# What makes a better minibinder for the *E. coli* DUF977 family protein?

The target is a DUF977 family protein from *Escherichia coli*; the sequence below may be one domain of it. The binder is a small protein of three helices, with a long acidic loop between the second and third.

Target: MGAIYTEEQRERLQRHIVDLVRKNGRMTMPQLASTTYASHDSIRRYLKMLVSQGEVYVVSGKGVFLSEGVYREWLASSARKARVIRKTSTKNRVKPEHNRNRLI

Starting binder: HPSYKEILVMLYLSFLNIVDEIAEEISPEMESMIEEIEIMFIELLFQDDDDDFFGGDEEGESEQAFEKLLRKQLANQ

Computed backbone of the complex, before any changes:
């Protein structure tokens, strides 16, 4: 099964994984499986090797990144998106218009 | 009764409301601290119970779930 891959096939898959992570900034296990057509177990093995080689940075439950810096930027980008959503929602003039309590 | 994630979103929104209230007094050092606190909230909100070292959600599912919770709590404000 997974142990049948040739050394060349393994190296190609590992390079493909790194290229996908570089291109997309972040890859999850389902995305890697659907794109590479490799099994979960194979991808897990190759990611562990890539982590040990310093080629990728894996955060459990979040995905695969090229580095910790890329991961931190992904978190910051998510915070900026959340602020946009909040700002758009409060555009319905809840705060400035009612001038709340008027301080009585 | 609110879930753990719902409580975290409520706390995050309360924090942002406070930031808005003091916006004119925020120094560059405070801006850096505020960003670090936001990142902490986001990291906690995206935490899954997936035991797999490499993560396992479908593309965008965690982000969609977070956005849904955020919009829900905003509607309740």
């Amino acid at each position: 099964m997974g142990a049948i891959y040739t050394e060349e096939q393994r190296e190609r898959l590992q390079r493909h994984i790194v290229d996908l992570v570089r291109k997309n900034g972040r890859m999850t296990m389902p995305q890697l499986a659907s794109t590479t057509y490799a099994s979960h177990d194979s991808i897990r093995r190759y990611l562990k090797m890539l982590v040990s080689q310093g080629e990728v940075y894996v955060v459990s439950g979040k995905g695969v990144f090229l580095s910790e810096g890329v991961y931190r930027e992904w978190l910051a980008s998510s915070a900026r998106k959340a602020r946009v959503i909040r700002k758009t929602s409060t555009k319905n003039r809840v705060k400035p218009e009612h001038n709340r309590n008027r301080l009585i | 009764h609110p879930s753990y994630k719902e409580i975290l979103v409520m706390l995050y929104l309360s924090f942002l409301n406070i930031v808005d209230e003091i916006a004119e007094e925020i120094s560059p050092e405070m801006e850096s601290m505020i960003e670090e606190i936001e990142i902490m909230f986001i990291e906690l909100l995206f935490q899954d119970d997936d035991d797999d070292f490499f993560g396992g959600d479908e593309e965008g599912e965690s982000e969609q779930a977070f956005e849904k919770l955020l919009r829900k709590q905003l509607a309740n404000q």

The site centres on a target helix running from about Tyr71 to Ser89. It offers a greasy strip (Leu75, Ala76, Ala79, Ala82, Ile85) flanked by positive charges (Arg72, Lys81, Arg83, Arg86). Beside it lie a strand with Val58 and Lys62, a turn at Ser60 and Gly61, and a pocket lined by Met29 and Leu47.

In the starting model, the binder's helix 1 meets Arg86, helix 2 runs over Leu75, Ala76 and Ala79, and helix 3 covers Ala82 and Ile85. The loop puts Phe54 into the Met29 pocket.

Both the structures and the verdicts here are computed, not measured: each replacement is judged by how confident a structure prediction model is in the interface. Each design is compared with the working design, meaning the best one so far.

## 1. L16D

This design changes helix 1 where it meets Arg86, replacing Leu16 with Asp. It is predicted to be a weaker binder than the starting design, which stays the working design. Leu16 packs on the target's Arg86, and its backbone hydrogen-bonds to the same residue. Asp16 still touches Arg86 and adds a salt bridge, but that backbone bond goes, as does the neighbouring Asn17's hydrogen bond to Arg86. The likely reason is that the new charge adds little, since the binder's Asp20 already pairs with Arg86, while a greasy side chain is lost.

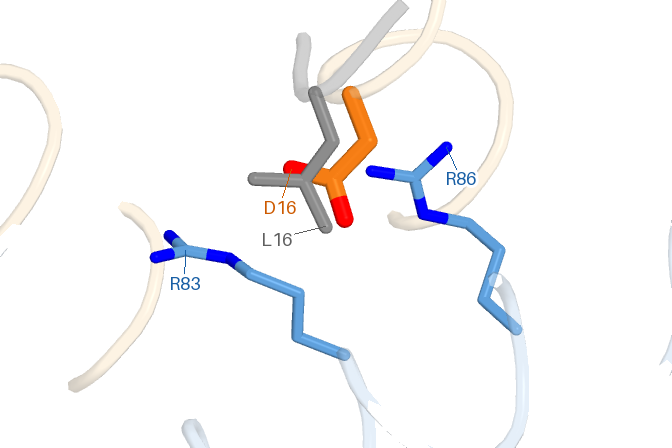
Close-up of L16D with the target's Arg83 and Arg86; the old side chain is gray, the new one orange and the target's residues blue. In every panel, a dashed line is a polar contact in that particular model; some don't hold up in repeat predictions, and the text doesn't count them.

## 2. E63W

Here Glu63, at the start of helix 3, becomes Trp. In silico it performs about as well as the working design, so it is not carried forward. Glu63 hydrogen-bonds to the target's Trp74 and packs against it. Trp63 leaves that partner and lies on Ser78, Lys81 and Ala82 instead. One plausible reading is an even trade, with a polar contact given up for a broader aromatic one.

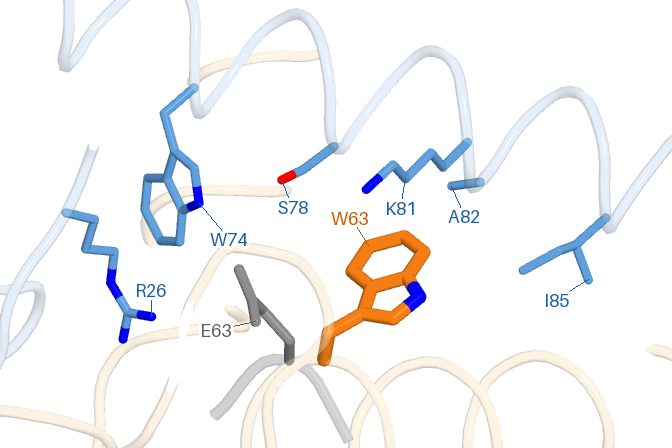
Close-up of E63W with the target's Arg26, Trp74, Ser78, Lys81, Ala82 and Ile85.

## 3. Y12Q

Tyr12, on helix 1, is replaced by Gln. The change is expected to hurt, and the starting design remains in place. Tyr12 packs on the target's Ala82, whereas Gln12 makes only marginal contact with it. Elsewhere the binder's Glu67 picks up a salt bridge with Lys81, which evidently does not make up the difference. Ala82 is small and nonpolar, so a polar side chain probably suits it less well than an aromatic ring.

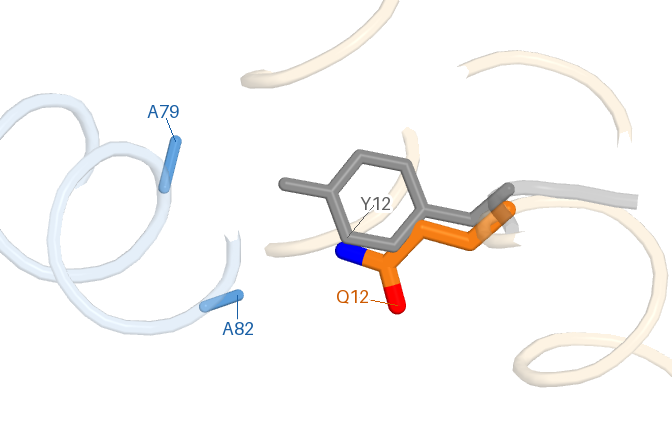
Close-up of Y12Q with the target's Ala79 and Ala82.

## 4. Y12R + L13R + L74F

Three replacements come together: two arginines on helix 1, and Phe for Leu74 near the end of helix 3. The complex is predicted to be strongly destabilized, and the working design does not change. Before, Tyr12 packs on Ala82, Leu13 just grazes Arg86, and Leu74 covers Ile85, Arg86 and Ser89. Afterwards the model cannot place the binder reliably, so the new contacts can't be read. Two added positive charges near the target's Arg83 and Arg86 may well repel, but nothing here separates their effect from that of L74F.

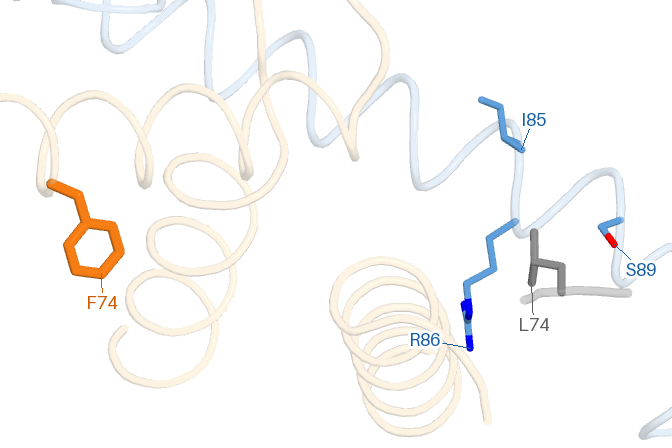
Close-up of L74F, laid onto the earlier design's pose, with the target's Ile85, Arg86 and Ser89.

## 5. E38Q + F54E + E59V

This design alters helix 2 and the loop at once. The modelled interaction gets much weaker, and all three replacements are dropped. In the working design Glu38 forms a salt bridge with the target's Arg83, Phe54 fills the pocket around Met29, Arg44, Leu47 and Val58, and Glu59 packs on Gln31. With the replacements, the binder has no dependable position. Removing a charge that faces Arg83 and putting one into a largely greasy pocket are both plausible causes, though the blame can't be divided among the three.

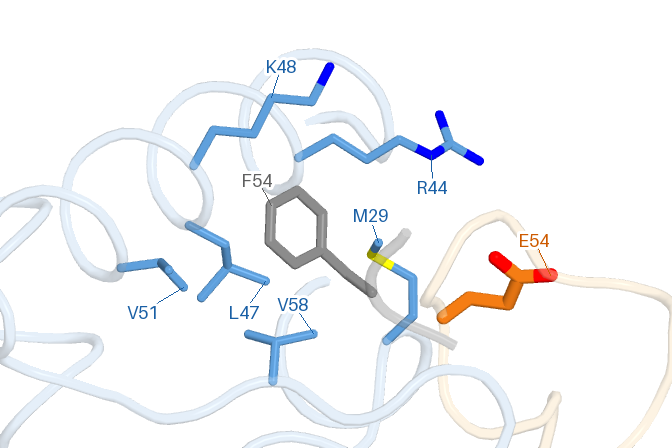
Close-up of F54E with the target's Met29, Arg44, Leu47, Lys48, Val51 and Val58.

## 6. E38Y

Glu38 on helix 2 is changed again, this time alone and to Tyr. This too is predicted to be a far weaker binder, so Glu38 stays. Glu38 packs on the target's Arg83 and forms a salt bridge with it. Once Tyr takes its place, the model no longer settles on a trustworthy pose. The simplest inference is that Arg83 wants a negative partner, which Tyr cannot be.

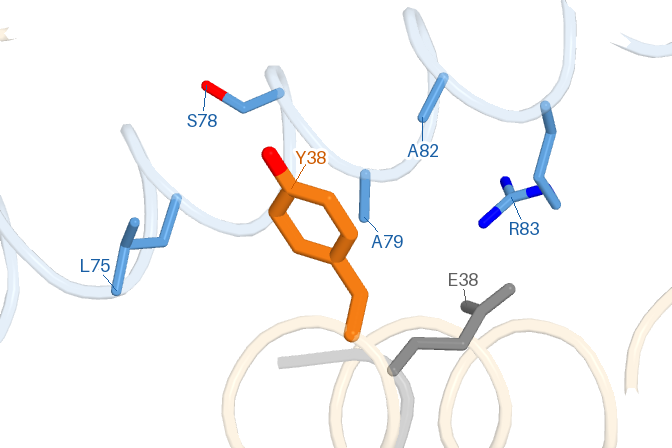
Close-up of E38Y with the target's Leu75, Ser78, Ala79, Ala82 and Arg83.

## 7. F54M

In the loop, Phe54 becomes Met. There is no real change in predicted binding, and Phe54 is kept. Phe54 touches Met29, Arg44, Leu47, Lys48 and Val58 of the target; Met54 keeps only Met29 and Leu47, and the backbone hydrogen bond from the binder's Asp57 to Thr28 disappears. Met is still greasy, which may be why the pocket tolerates it despite fewer contacts.

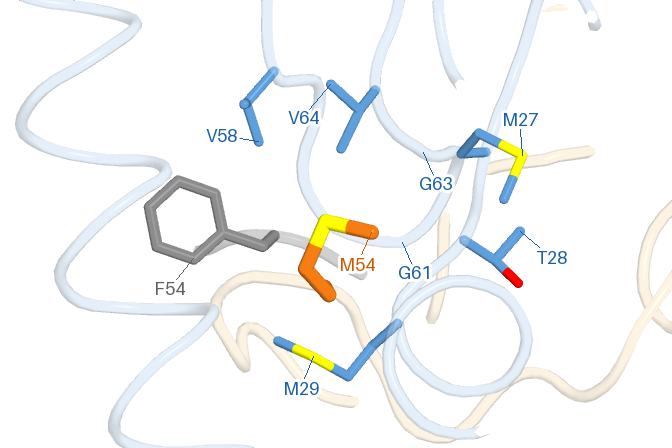
Close-up of F54M with the target's Met27, Thr28, Met29, Val58, Gly61, Gly63 and Val64.

## 8. F54Y

The same loop position now receives Tyr. It comes out level with the working design, which is left as it was. Tyr54 holds on to Met29, Arg44, Leu47 and Val58, losing only the contact with Lys48. Tyr is close to Phe in size and also aromatic, so a near-identical result is unsurprising.

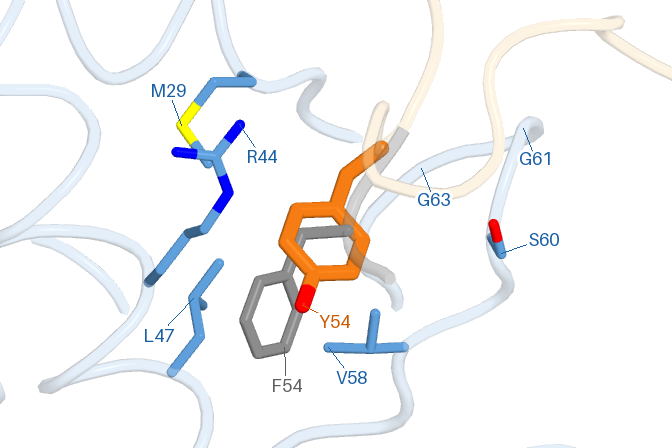
Close-up of F54Y with the target's Met29, Arg44, Leu47, Val58, Ser60, Gly61 and Gly63.

## 9. R71M

Arg71, on helix 3, is replaced by Met. The replacement is expected neither to help nor to hurt, and Arg71 remains. Both side chains pack on the target's Ile85, and the binder's Phe54 gains a backbone hydrogen bond with Gly61. Arg71 makes no charged contact with the target in the model, which may explain why losing its charge costs so little.

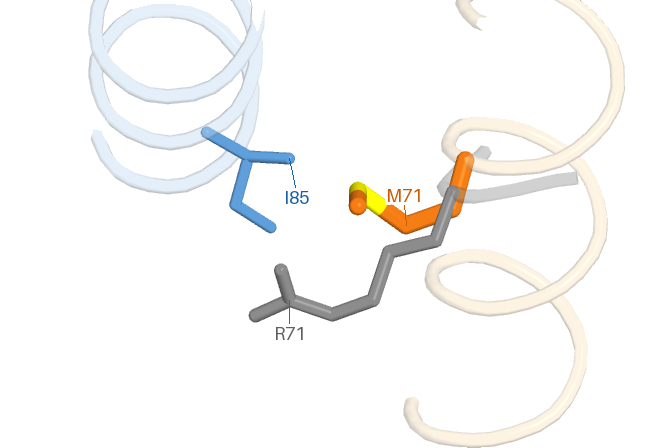
Close-up of R71M with the target's Ile85.

## 10. I42M

Ile42, in the middle of helix 2, becomes Met. This one outperforms the starting design in silico, so Met42 is carried forward into the working design. Ile42 packs on the target's Leu75, Ser78 and Ala79, and Met42 packs on the same three. The contacts therefore don't explain the gain. Met's more flexible chain may fit this surface better, but that is a guess.

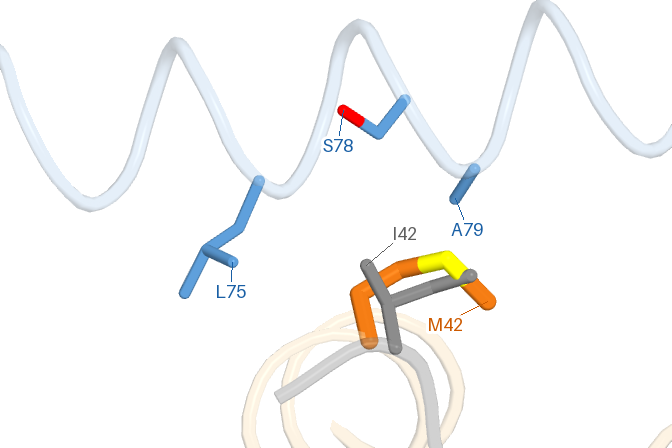
Close-up of I42M with the target's Leu75, Ser78 and Ala79.

## 11. F46W

With Met42 in place, Phe46 near the end of helix 2 is replaced by Trp. The prediction barely moves, and Phe46 stays. Phe46 packs on Lys62, Trp74 and Ser78; Trp46 keeps the first two and loses Ser78. Nearby, the binder's Glu63 exchanges its hydrogen bond to Trp74 for a salt bridge with Lys81, and Asp48 packs on Gly61. Extra aromatic bulk seems to bring no net benefit here.

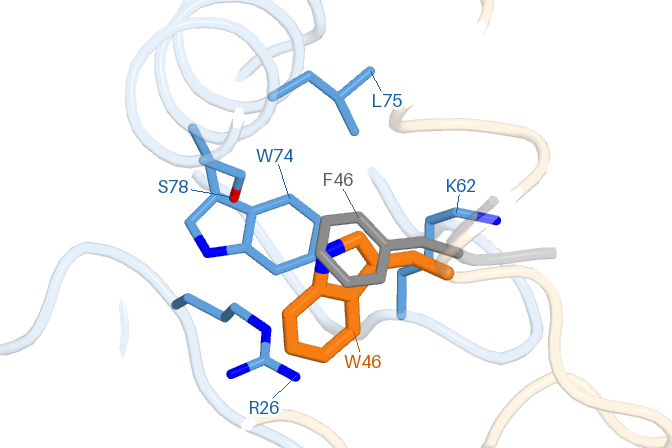
Close-up of F46W with the target's Arg26, Lys62, Trp74, Leu75 and Ser78.

## 12. L70F

Leu70, on helix 3, becomes Phe. It is predicted to be on a par with the working design and is not adopted. Leu70 packs on Ala82 and Ile85, and Phe70 adds Arg86. In exchange, Leu74 loses its contact with Ser89 and Asp57 its backbone hydrogen bond to Thr28. The larger side chain gains contact locally, perhaps offset by those losses.

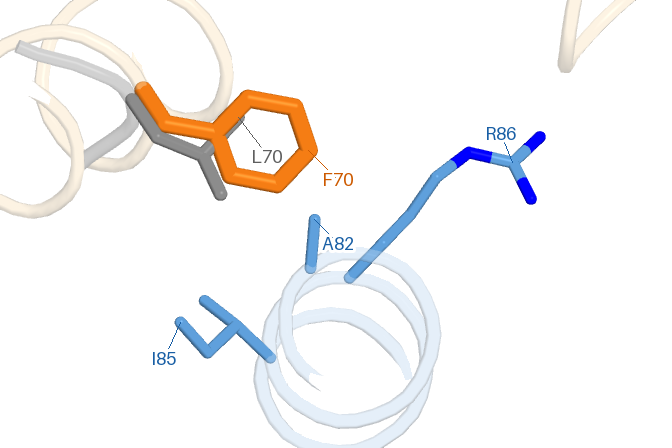
Close-up of L70F with the target's Ala82, Ile85 and Arg86.

## 13. F46L

Position 46 is tried again, now with Leu for Phe. The complex is predicted to be more stable, and Leu46 joins Met42 in the working design. Leu46 itself touches less, keeping Trp74 but not Lys62 or Ser78. The gains are next door: Gln47 hydrogen-bonds to the backbone of Ser60, Asp48 packs on Gly61 and Phe53 on Ser60. A smaller side chain may let this stretch of the binder sit closer to the turn.

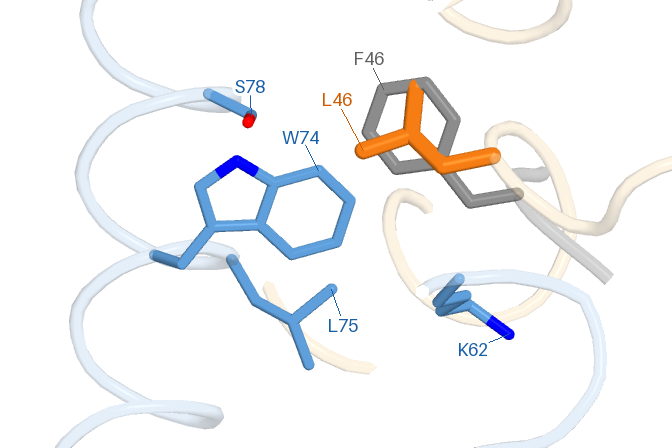
Close-up of F46L with the target's Lys62, Trp74, Leu75 and Ser78.

## 14. E58F

In the loop, Glu58 is replaced by Phe. The modelled interaction is about as strong as before, and Glu58 is retained. Glu58 only skims Thr28, Pro30 and Gln31 in the working design. Phe58 packs properly on Pro30, while Phe53 loses its contact with Ser60. A greasy ring suits proline, but this edge of the site appears to contribute little.

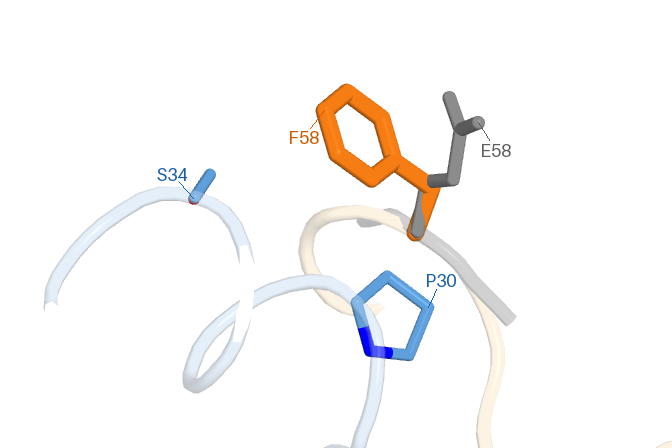
Close-up of E58F with the target's Pro30 and Ser34.

## 15. F66G

Phe66, on helix 3, becomes Gly. The complex is expected to be greatly destabilized, so Phe66 stays. Phe66 packs on the target's Ala82; Gly66 has no lasting contact, and the whole binder shifts. Phe54 comes away from Met29, and Glu63 loses its hydrogen bond to Trp74. Gly has no side chain to fill the space and tends to loosen helices, either of which could contribute.

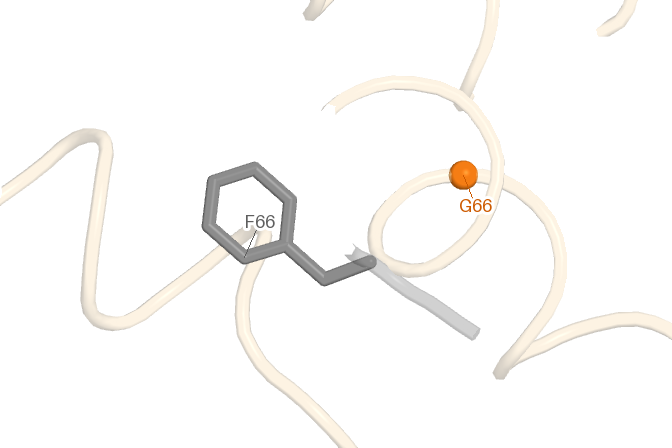
Close-up of F66G, with the old binder laid onto the new pose; no target residue is close enough to be drawn.

## 16. D57E

Asp57, in the loop, becomes Glu. It neither outperforms nor underperforms the working design, which keeps Asp57. The backbone hydrogen bond from Asp57 to Thr28 is lost, and Glu57 only brushes Thr28 and Pro30. Meanwhile the binder's Asp52 gains a salt bridge with Arg44. The charge is unchanged, which fits the flat result.

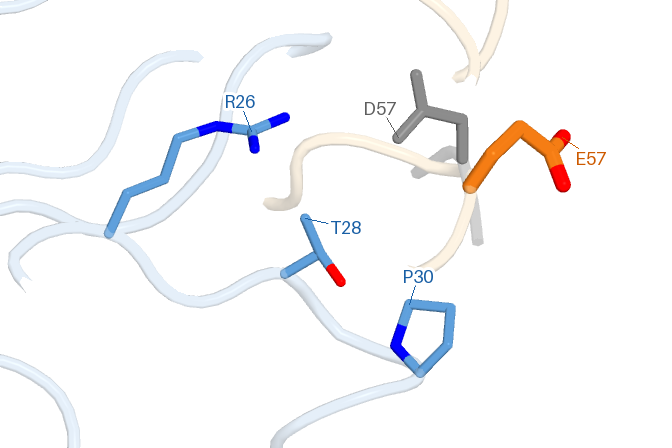
Close-up of D57E with the target's Arg26, Thr28 and Pro30.

## 17. L70Y

Leu70 is replaced once more, by Tyr. Predicted binding is again essentially unchanged, and Leu70 remains. Tyr70 still packs on Ala82 and Ile85 and adds a hydrogen bond to the backbone of Ala82. Asp57 gains a salt bridge with Arg26, but Phe53 loses Ser60 and Leu74 loses Ser89. As with Phe, the bigger ring's added contact may be cancelled by losses nearby.

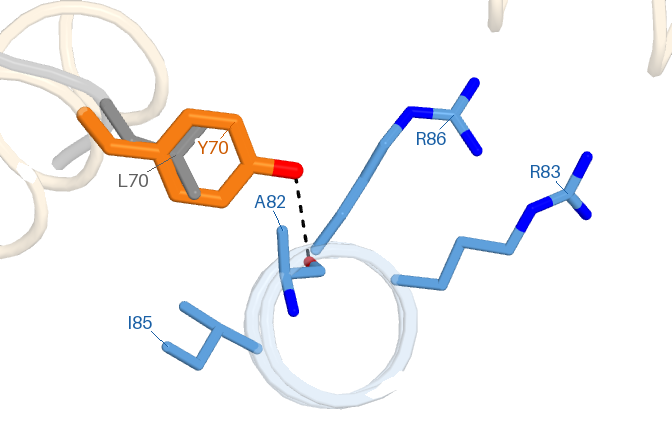
Close-up of L70Y with the target's Ala82, Arg83, Ile85 and Arg86.

## 18. E35F + D57E + E59R

Three replacements arrive together, one on helix 2 and two in the loop. The result is predicted to be a stronger binder, and all three are carried forward. Glu35 hardly reaches Ala76, whereas Phe35 packs on it. Glu57 just grazes Pro30, and Arg59 has no steady contact with the target. Greasy contact with Ala76 is a reasonable explanation, but E35F and E59R are never tested apart. D57E made no difference alone.

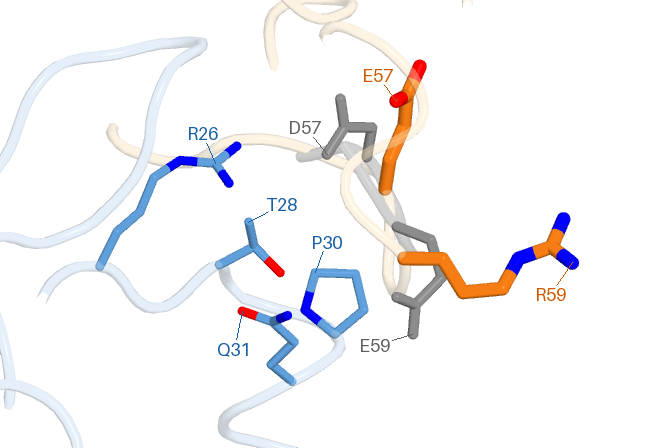
Close-up of D57E and E59R with the target's Arg26, Thr28, Pro30 and Gln31.

## The final design

The last working design is the best overall, carrying I42M, F46L, E35F, D57E and E59R. It is predicted to be a far stronger binder than the starting design, with a confidently modelled interface.

Final binder: HPSYKEILVMLYLSFLNIVDEIAEEISPEMESMIFEIEIMFMELLLQDDDDDFFGGEERGESEQAFEKLLRKQLANQ

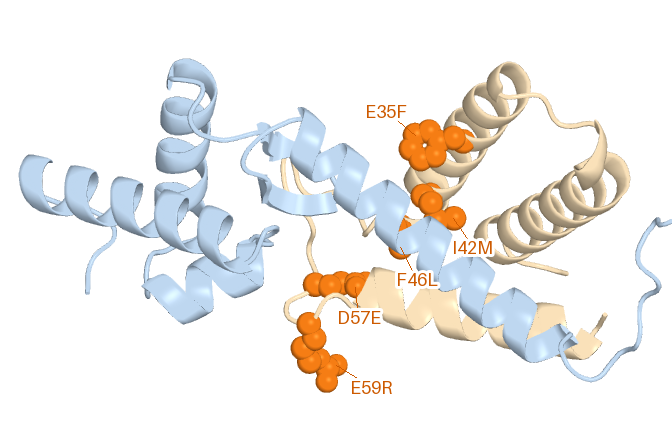
The whole final complex, with the target in pale blue, the binder in pale orange and the side chains that differ from the start as orange spheres.

## What this target wants from a binder

The predictions favor a greasy core against the target's helix. Leu16 should not become Asp, Phe66 should not become Gly, and Tyr12 is better than Gln. Met at 42 is preferred to Ile, and Leu at 46 to Phe, with Trp there no better than Phe. Position 70 accepts Leu, Phe or Tyr about equally, so added size gains nothing.

Around that core, place negative charge where the target is positive. Glu38, facing Arg83, is the clearest case, since changing it to Tyr alone ruins the prediction. In the final model Asp20 pairs with Arg86 and Glu36 with Arg72, though neither was varied. Adding arginines at 12 and 13 looks risky, but that design also changed Leu74.

In the loop, position 54 wants a greasy or aromatic side chain: Phe, Tyr and Met score alike, while Glu appears only in a failed combination. Positions 57, 58, 63 and 71 are forgiving of the single replacements tried. Phe35 is promising against Ala76, with its share of the last gain still unproven.